# Designing a minibinder for RecX

The target is the regulatory protein RecX from Bacillota.

Target sequence: MKITDISVTKKGRYALFVDGEFLFSAEEEALVRSGLRPGMETDIHTLEALRRESEYIYGREWALHLLEYKAYSRRMLLDRLRRQIDEDIAEQVADRLCELGLIDDRYYASTYARDLFRLKGYSRQRIAQALRQKGIEPDTIEEVLEQFDAGESDARLRELIRKKYARYLGEEKGRQRAVNALLRMGYKYGEIRPALAEVLEELGVEEELDPED

Starting binder: MKKETKKQLLSVVRMAIMSLYDIGEPQYDKYIEQLEELHDKIRDDKITAEEAIEELADILEKILAYKDLERLYRLYFKAFLKQVERIAKREAEQ

Predicted complex (target, then binder):
Amino acid sequence: MKITDISVTKKGRYALFVDGEFLFSAEEEALVRSGLRPGMETDIHTLEALRRESEYIYGREWALHLLEYKAYSRRMLLDRLRRQIDEDIAEQVADRLCELGLIDDRYYASTYARDLFRLKGYSRQRIAQALRQKGIEPDTIEEVLEQFDAGESDARLRELIRKKYARYLGEEKGRQRAVNALLRMGYKYGEIRPALAEVLEELGVEEELDPED
Amino acid sequence: MKKETKKQLLSVVRMAIMSLYDIGEPQYDKYIEQLEELHDKIRDDKITAEEAIEELADILEKILAYKDLERLYRLYFKAFLKQVERIAKREAEQ
Repeated sequence: MKITDISVTKKGRYALFVDGEFLFSAEEEALVRSGLRPGMETDIHTLEALRRESEYIYGREWALHLLEYKAYSRRMLLDRLRRQIDEDIAEQVADRLCELGLIDDRYYASTYARDLFRLKGYSRQRIAQALRQKGIEPDTIEEVLEQFDAGESDARLRELIRKKYARYLGEEKGRQRAVNALLRMGYKYGEIRPALAEVLEELGVEEELDPED
Repeated sequence: MKKETKKQLLSVVRMAIMSLYDIGEPQYDKYIEQLEELHDKIRDDKITAEEAIEELADILEKILAYKDLERLYRLYFKAFLKQVERIAKREAEQ
């Protein structure tokens, strides 16, 4: 196999042509270390080693670019990388960034959970579900959820009902709509019923609610 | 689909996505989206080899139709399309 041309792109990567055909583009650092030049004979093993090293360098730089714009969990970063590089190389990139502290699932989960609690009004159970979807480990989820006091969660539920649903509570259809929305936020009926009853009493609504605790 | 066919198709799709990001021109953004969706369908076995080959070839041909595609990247996408054609030939020989 003969290297017939090496051409630079606008982005500073190098297109390799082998036996007259484009094979892949390589990162400059990897190409320089390989010692490969136009006119040289080479083999598939050397070319594959170059491709893998180049993908690692590319993936690392791409991951750093992504991190400039937002936080990522390890799973989120892997999902983005695997669309452009081999999955095993994407795993190596993610592991390295974890070692350097540039991605941190505990920090990500804590921040994301707090936002869901404060901005979306989600229950602890709904927050746990969202964290699982981001690939956060069960032990980390449990630790993050400890930051939410039970009394603070109850106060948040009542505040949510007062601010967002109070105007609907005068009619049964409006109360049903409020209950369904709160269920989707991850609250259970046993939590919703007493909170709803308390807000209704505060508002002076005459509707009877189930007296069950 | 066969494991080797899946691996080869994903390799072409990844190289195409990487190349379009490298070009960085907004007129290709819709093809990045289509290729990312295709990648996920192939990875998750939600598409047949024949369907994936047809969709990928169609996307590659549309990119090659752009008159202002830079010469070097035109060689990239021609090579990608040639690889898809080789995969299609192998699948037809079964």

All structures and binding outcomes here are computed predictions, not measurements.

## Binder helices 1 and 2

Does R43I increase binding, decrease it or leave it unchanged?

Prediction: It decreases binding sharply. Arg43, on binder helix 2, lies against target Arg82 despite their like charges. Isoleucine removes that repulsion, yet the variant cannot be placed reliably. A short, branched hydrocarbon may be a poor match for this charged patch.

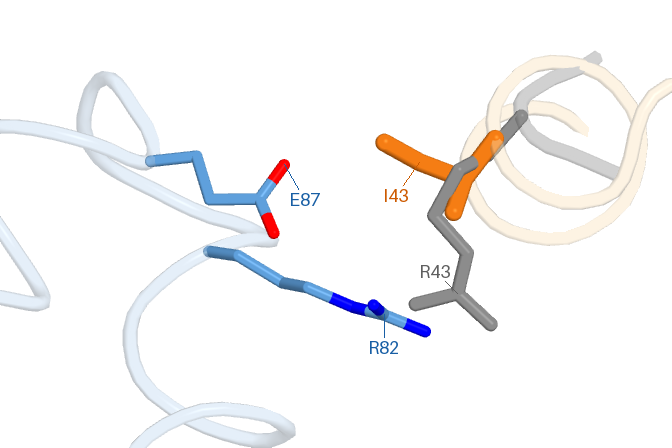
R43I near target Arg82 and Glu87, with the old side chain gray, the new one orange and target residues blue. Dashes in these pictures mark polar contacts in a single prediction; a bond that most other predictions lack is treated as absent in the text.

After Y21Q, does the binder hold the target more or less avidly?

Prediction: Much less avidly, it seems. Binder Tyr21, on helix 1, rests against target Trp62 and Gln84. With glutamine, no dependable complex emerges, perhaps because it lacks a broad ring to cover the tryptophan.

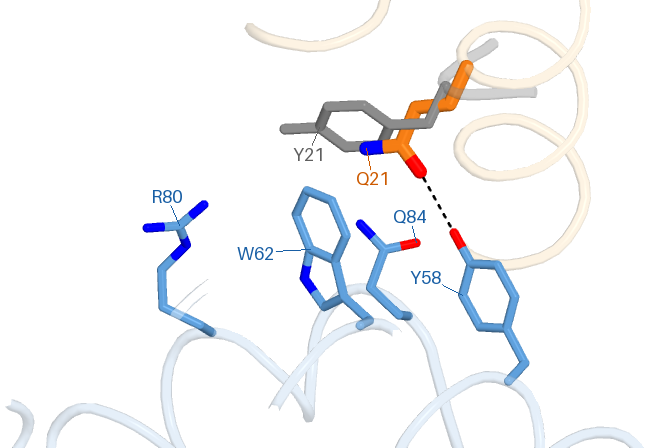
Y21Q with target Tyr58, Trp62, Arg80 and Gln84.

Do M18K and D22E together damage binding?

Prediction: They do, severely. On binder helix 1, Met18 touches target Arg13 and Tyr58, while Asp22 forms a salt bridge with Arg13. The variant's position is uncertain. Lysine may repel Arg13, but the longer acid at position 22 could also contribute.

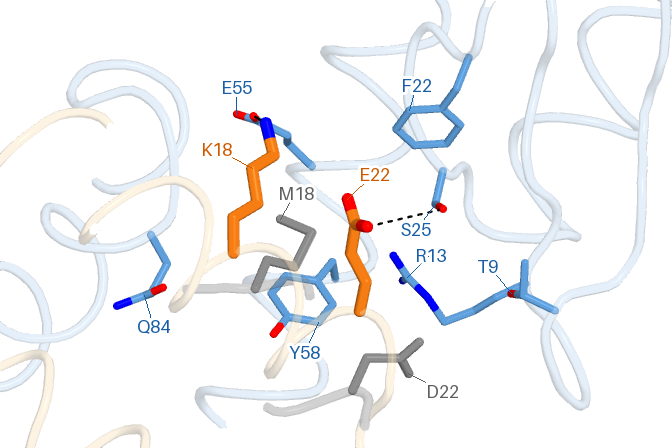
M18K and D22E near target Arg13, Tyr58 and Gln84.

## Target Phe17 and Arg82

Is the interaction likely to be reinforced by L75Y?

Prediction: No, it is likely to be badly undermined. Leu75, on binder helix 4, makes a hydrophobic contact with Phe17 on a target strand. Tyrosine yields no trustworthy arrangement, and its larger, rigid ring may not fit there.

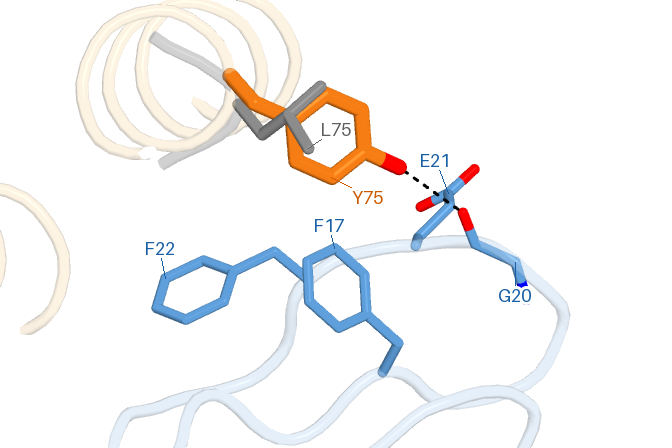
L75Y beside target Phe17, Gly20, Glu21 and Phe22.

With R43Y, does the binder become less sticky toward the target?

Prediction: No, it is about equally sticky. Binder Tyr43 keeps arginine's packing against target Arg82, sheds the like charge, and touches and hydrogen-bonds to target Glu87. Unlike isoleucine, both tolerated residues are long and polar at the tip, which may be what matters. Without a clear gain, the starting design remains the incumbent, the best so far.

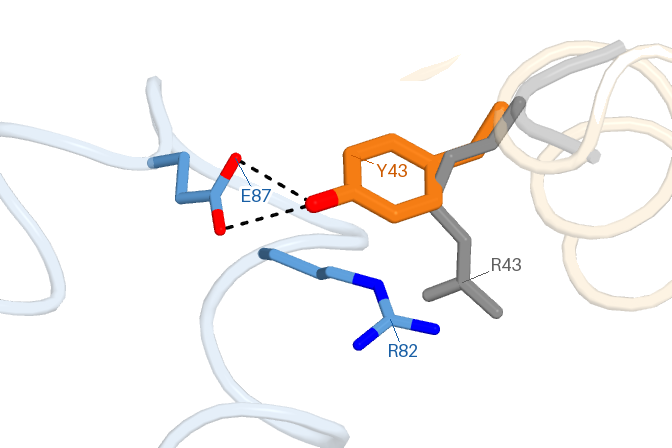
R43Y with target Arg82 and Glu87.

## Along binder helix 1

Following M15N and D22G, how does the binder compare with the incumbent?

Prediction: It binds far worse. Binder Met15 only grazes target Leu23, whereas Asp22 pairs with target Arg13. The variant finds no convincing placement. Glycine removes the charge, and both new residues tend to weaken helices, so either edit could be responsible.

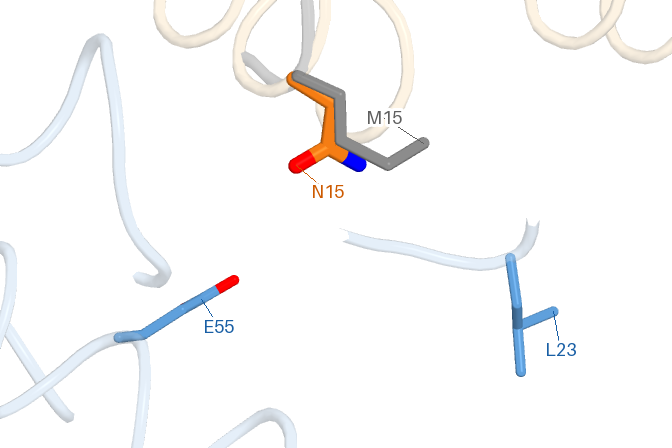
M15N near target Leu23 and Glu55, with the variant overlaid on the incumbent's pose.

Is binding increased, decreased or unchanged by R14F?

Prediction: Greatly decreased. Binder Arg14 hydrogen-bonds to the backbone of target Arg82, lies along Arg83, Gln84 and Ile85, and forms a salt bridge with Asp86. Phenylalanine offers neither charge nor hydrogen bonds, which probably explains why the docking becomes uncertain.

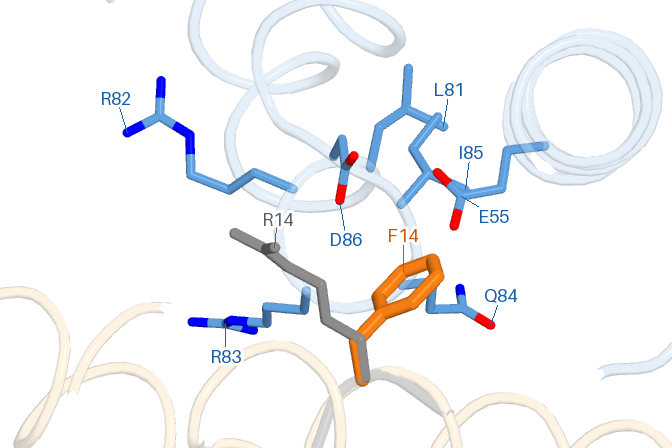
R14F near target Arg82 through Asp86, overlaid on the incumbent's pose.

After R14W and E70K, is binding more or less avid?

Prediction: Apparently far less avid, with no well-defined complex. Tryptophan, like phenylalanine, cannot replace binder Arg14's salt bridge to target Asp86. In a binder loop, Glu70 touches target Lys10, so a lysine there might add repulsion. Their separate effects are unknown.

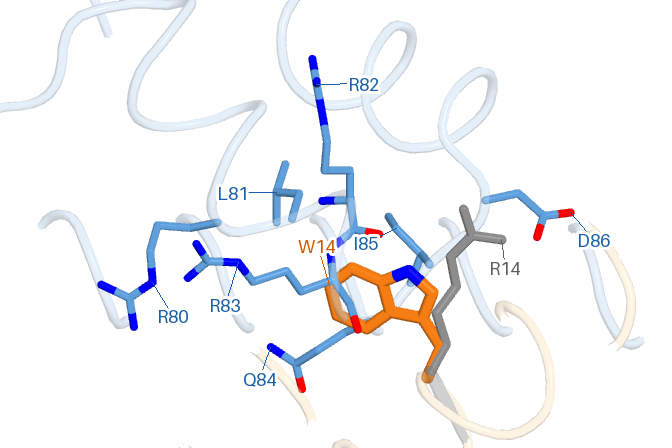
R14W near target Arg80 through Asp86, overlaid on the incumbent's pose.

## Binder helices 2 and 4

Does combining E36R with K82Y harm binding?

Prediction: It does; binding suffers greatly. Binder Glu36, on helix 2, pairs with target Arg83, and binder Lys82, on helix 4, with target Glu21. The edits reverse one charge and erase the other. Losing either salt bridge might explain why the variant has no clear seat.

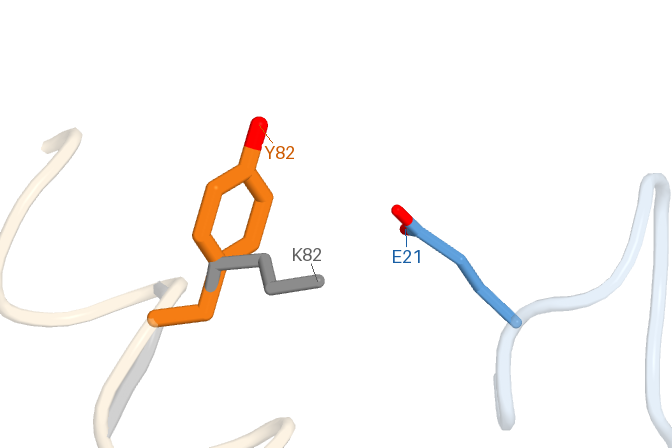
K82Y beside target Glu21, overlaid on the incumbent's pose.

Are K82N and R86H likely to reinforce the interaction?

Prediction: No, they likely weaken it. Binder Lys82 and Arg86 both form salt bridges from helix 4 to target Glu21. The new contacts are uncertain, but asparagine and histidine are shorter and largely uncharged, probably leaving that acid without a partner.

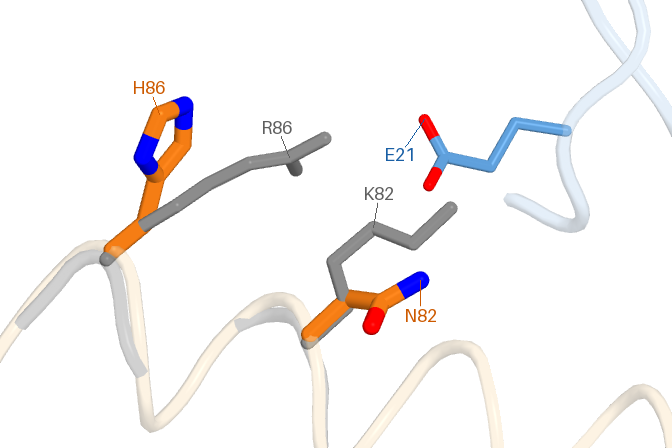
K82N and R86H with target Glu21.

Do E36L and Y73M make the binder less sticky?

Prediction: Yes, much less sticky, and no reliable binding mode appears. Leucine cannot reproduce binder Glu36's salt bridge to target Arg83. Methionine removes the ring that binder Tyr73, on helix 4, sets against target Thr9. Either loss could matter.

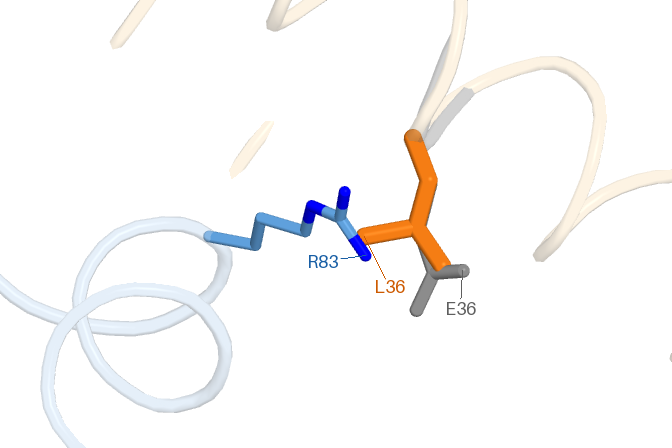
E36L beside target Arg83, overlaid on the incumbent's pose.

With E36L and L72R, how does binding compare with the incumbent's?

Prediction: It is far weaker. Binder Leu72, on helix 4, nestles against target Ser7, Thr9, Ala15 and Phe17, an uncharged patch that probably suits arginine poorly. The variant's orientation is unresolved, and it also gives up the acid facing target Arg83, so L72R cannot be blamed alone.

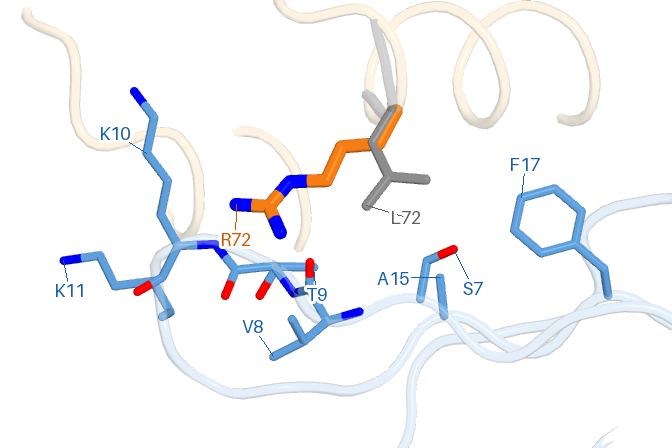
L72R near target Ser7, Thr9, Ala15 and Phe17, overlaid on the incumbent's pose.

Does Y76I increase binding, decrease it or leave it unchanged?

Prediction: It increases binding greatly. On binder helix 4, Tyr76 touches target Ala15, Phe22 and Ser25, while isoleucine keeps only Phe22. Binder Leu72 also loses Ala15, but Asp22 now touches target Lys10, and Tyr73 hydrogen-bonds to the backbone of target Thr9. The smaller side chain may let the helix settle better, though the contacts alone hardly explain so large a gain. This variant becomes the incumbent.

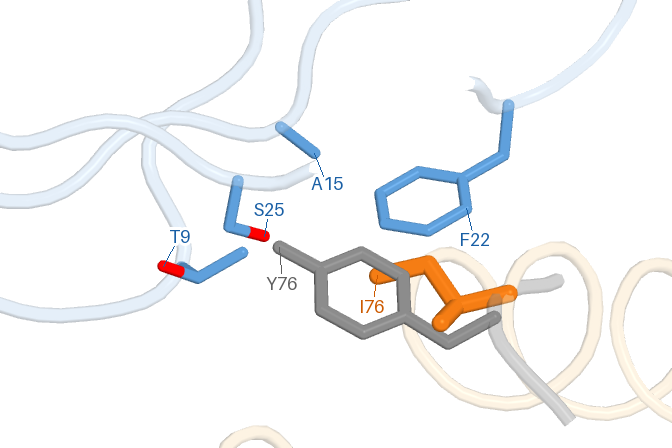
Y76I with target Thr9, Ala15, Phe22 and Ser25.

## Around target Gln84

After M18Q and E55K, does the binder grip more or less avidly?

Prediction: More avidly, it seems. In the incumbent, binder Met18 touches only target Tyr58. Glutamine keeps that contact, packs against target Gln84, and hydrogen-bonds to its backbone and to target Arg13. Binder position 55, on helix 3, makes no lasting target contact before or after. The neutral amide is thus the likelier cause, although neither edit is tested alone. Both join Y76I in the new incumbent.

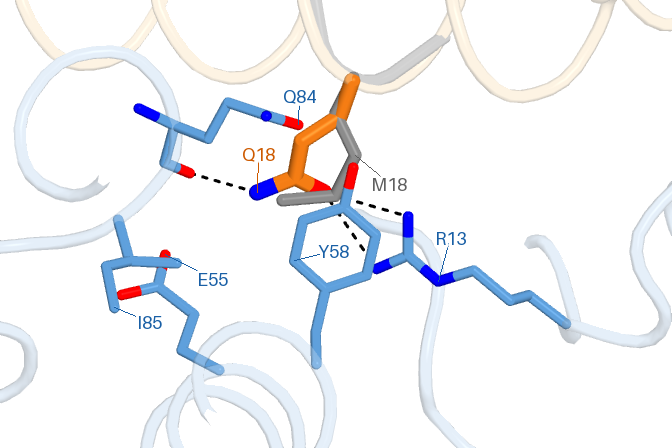
M18Q with target Arg13, Glu55, Tyr58, Gln84 and Ile85.

Do I17F and E70D damage binding?

Prediction: They do, heavily. Ile17, on binder helix 1, fits against target Arg83 and Gln84, but phenylalanine retains only Gln84. Binder Glu70 merely brushes target Lys10, and aspartate has no stable contact. Binder Tyr21 loses target Gln84 and Arg43 loses a salt bridge to target Glu87, although Leu72 regains target Ala15. The bulky ring may shift the interface, but its effect is not isolated. The incumbent stays.

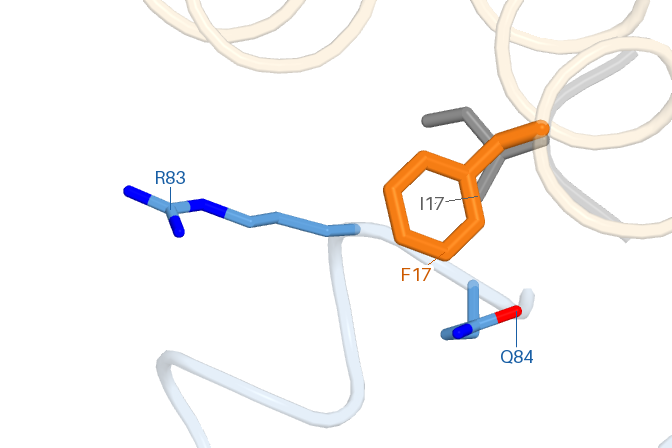
I17F with target Arg83 and Gln84.

## What RecX wants from a binder

The best design carries Y76I, M18Q and E55K, and is predicted to bind far better than the start.

Final binder: MKKETKKQLLSVVRMAIQSLYDIGEPQYDKYIEQLEELHDKIRDDKITAEEAIEKLADILEKILAYKDLERLYRLIFKAFLKQVERIAKREAEQ

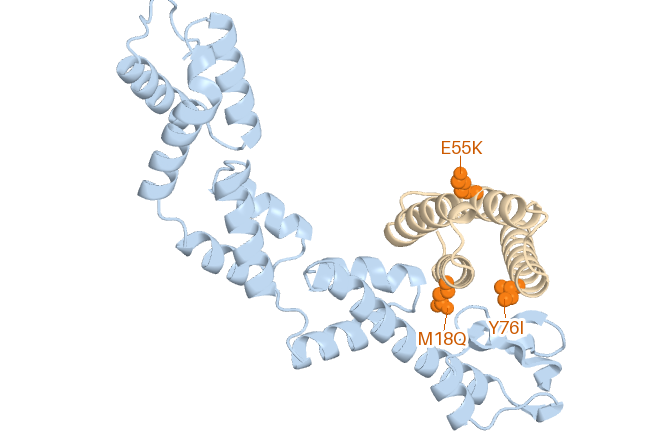
The final complex, with the target pale blue, the binder pale orange and side chains that differ from the start as orange spheres.

Along target Arg82 through Glu87, the predictions favor complementary charges and hydrogen bonds: binder Arg14 toward Asp86, Glu36 and Asp40 toward Arg83, and a long, polar-tipped residue at position 43. Nearby, they favor compact Ile17 on the binder, Tyr21 against target Trp62, and probably neutral Gln18 between target Arg13 and Gln84.

On the target's strands, they favor moderately sized aliphatic side chains: binder Leu72 and Leu75 against Phe17, and Ile76 against Phe22. A positive partner for target Glu21 also appears useful, and binder Arg86 supplies it in the final complex.

The predictions argue against aromatic rings at binder position 14, tyrosine at 75 or 76, isoleucine at 43 and glutamine at 21. Less certainly, because these edits come in pairs, they discourage phenylalanine at 17, positive charge at 18 or 72, changing Asp22 and removing the acid at 36.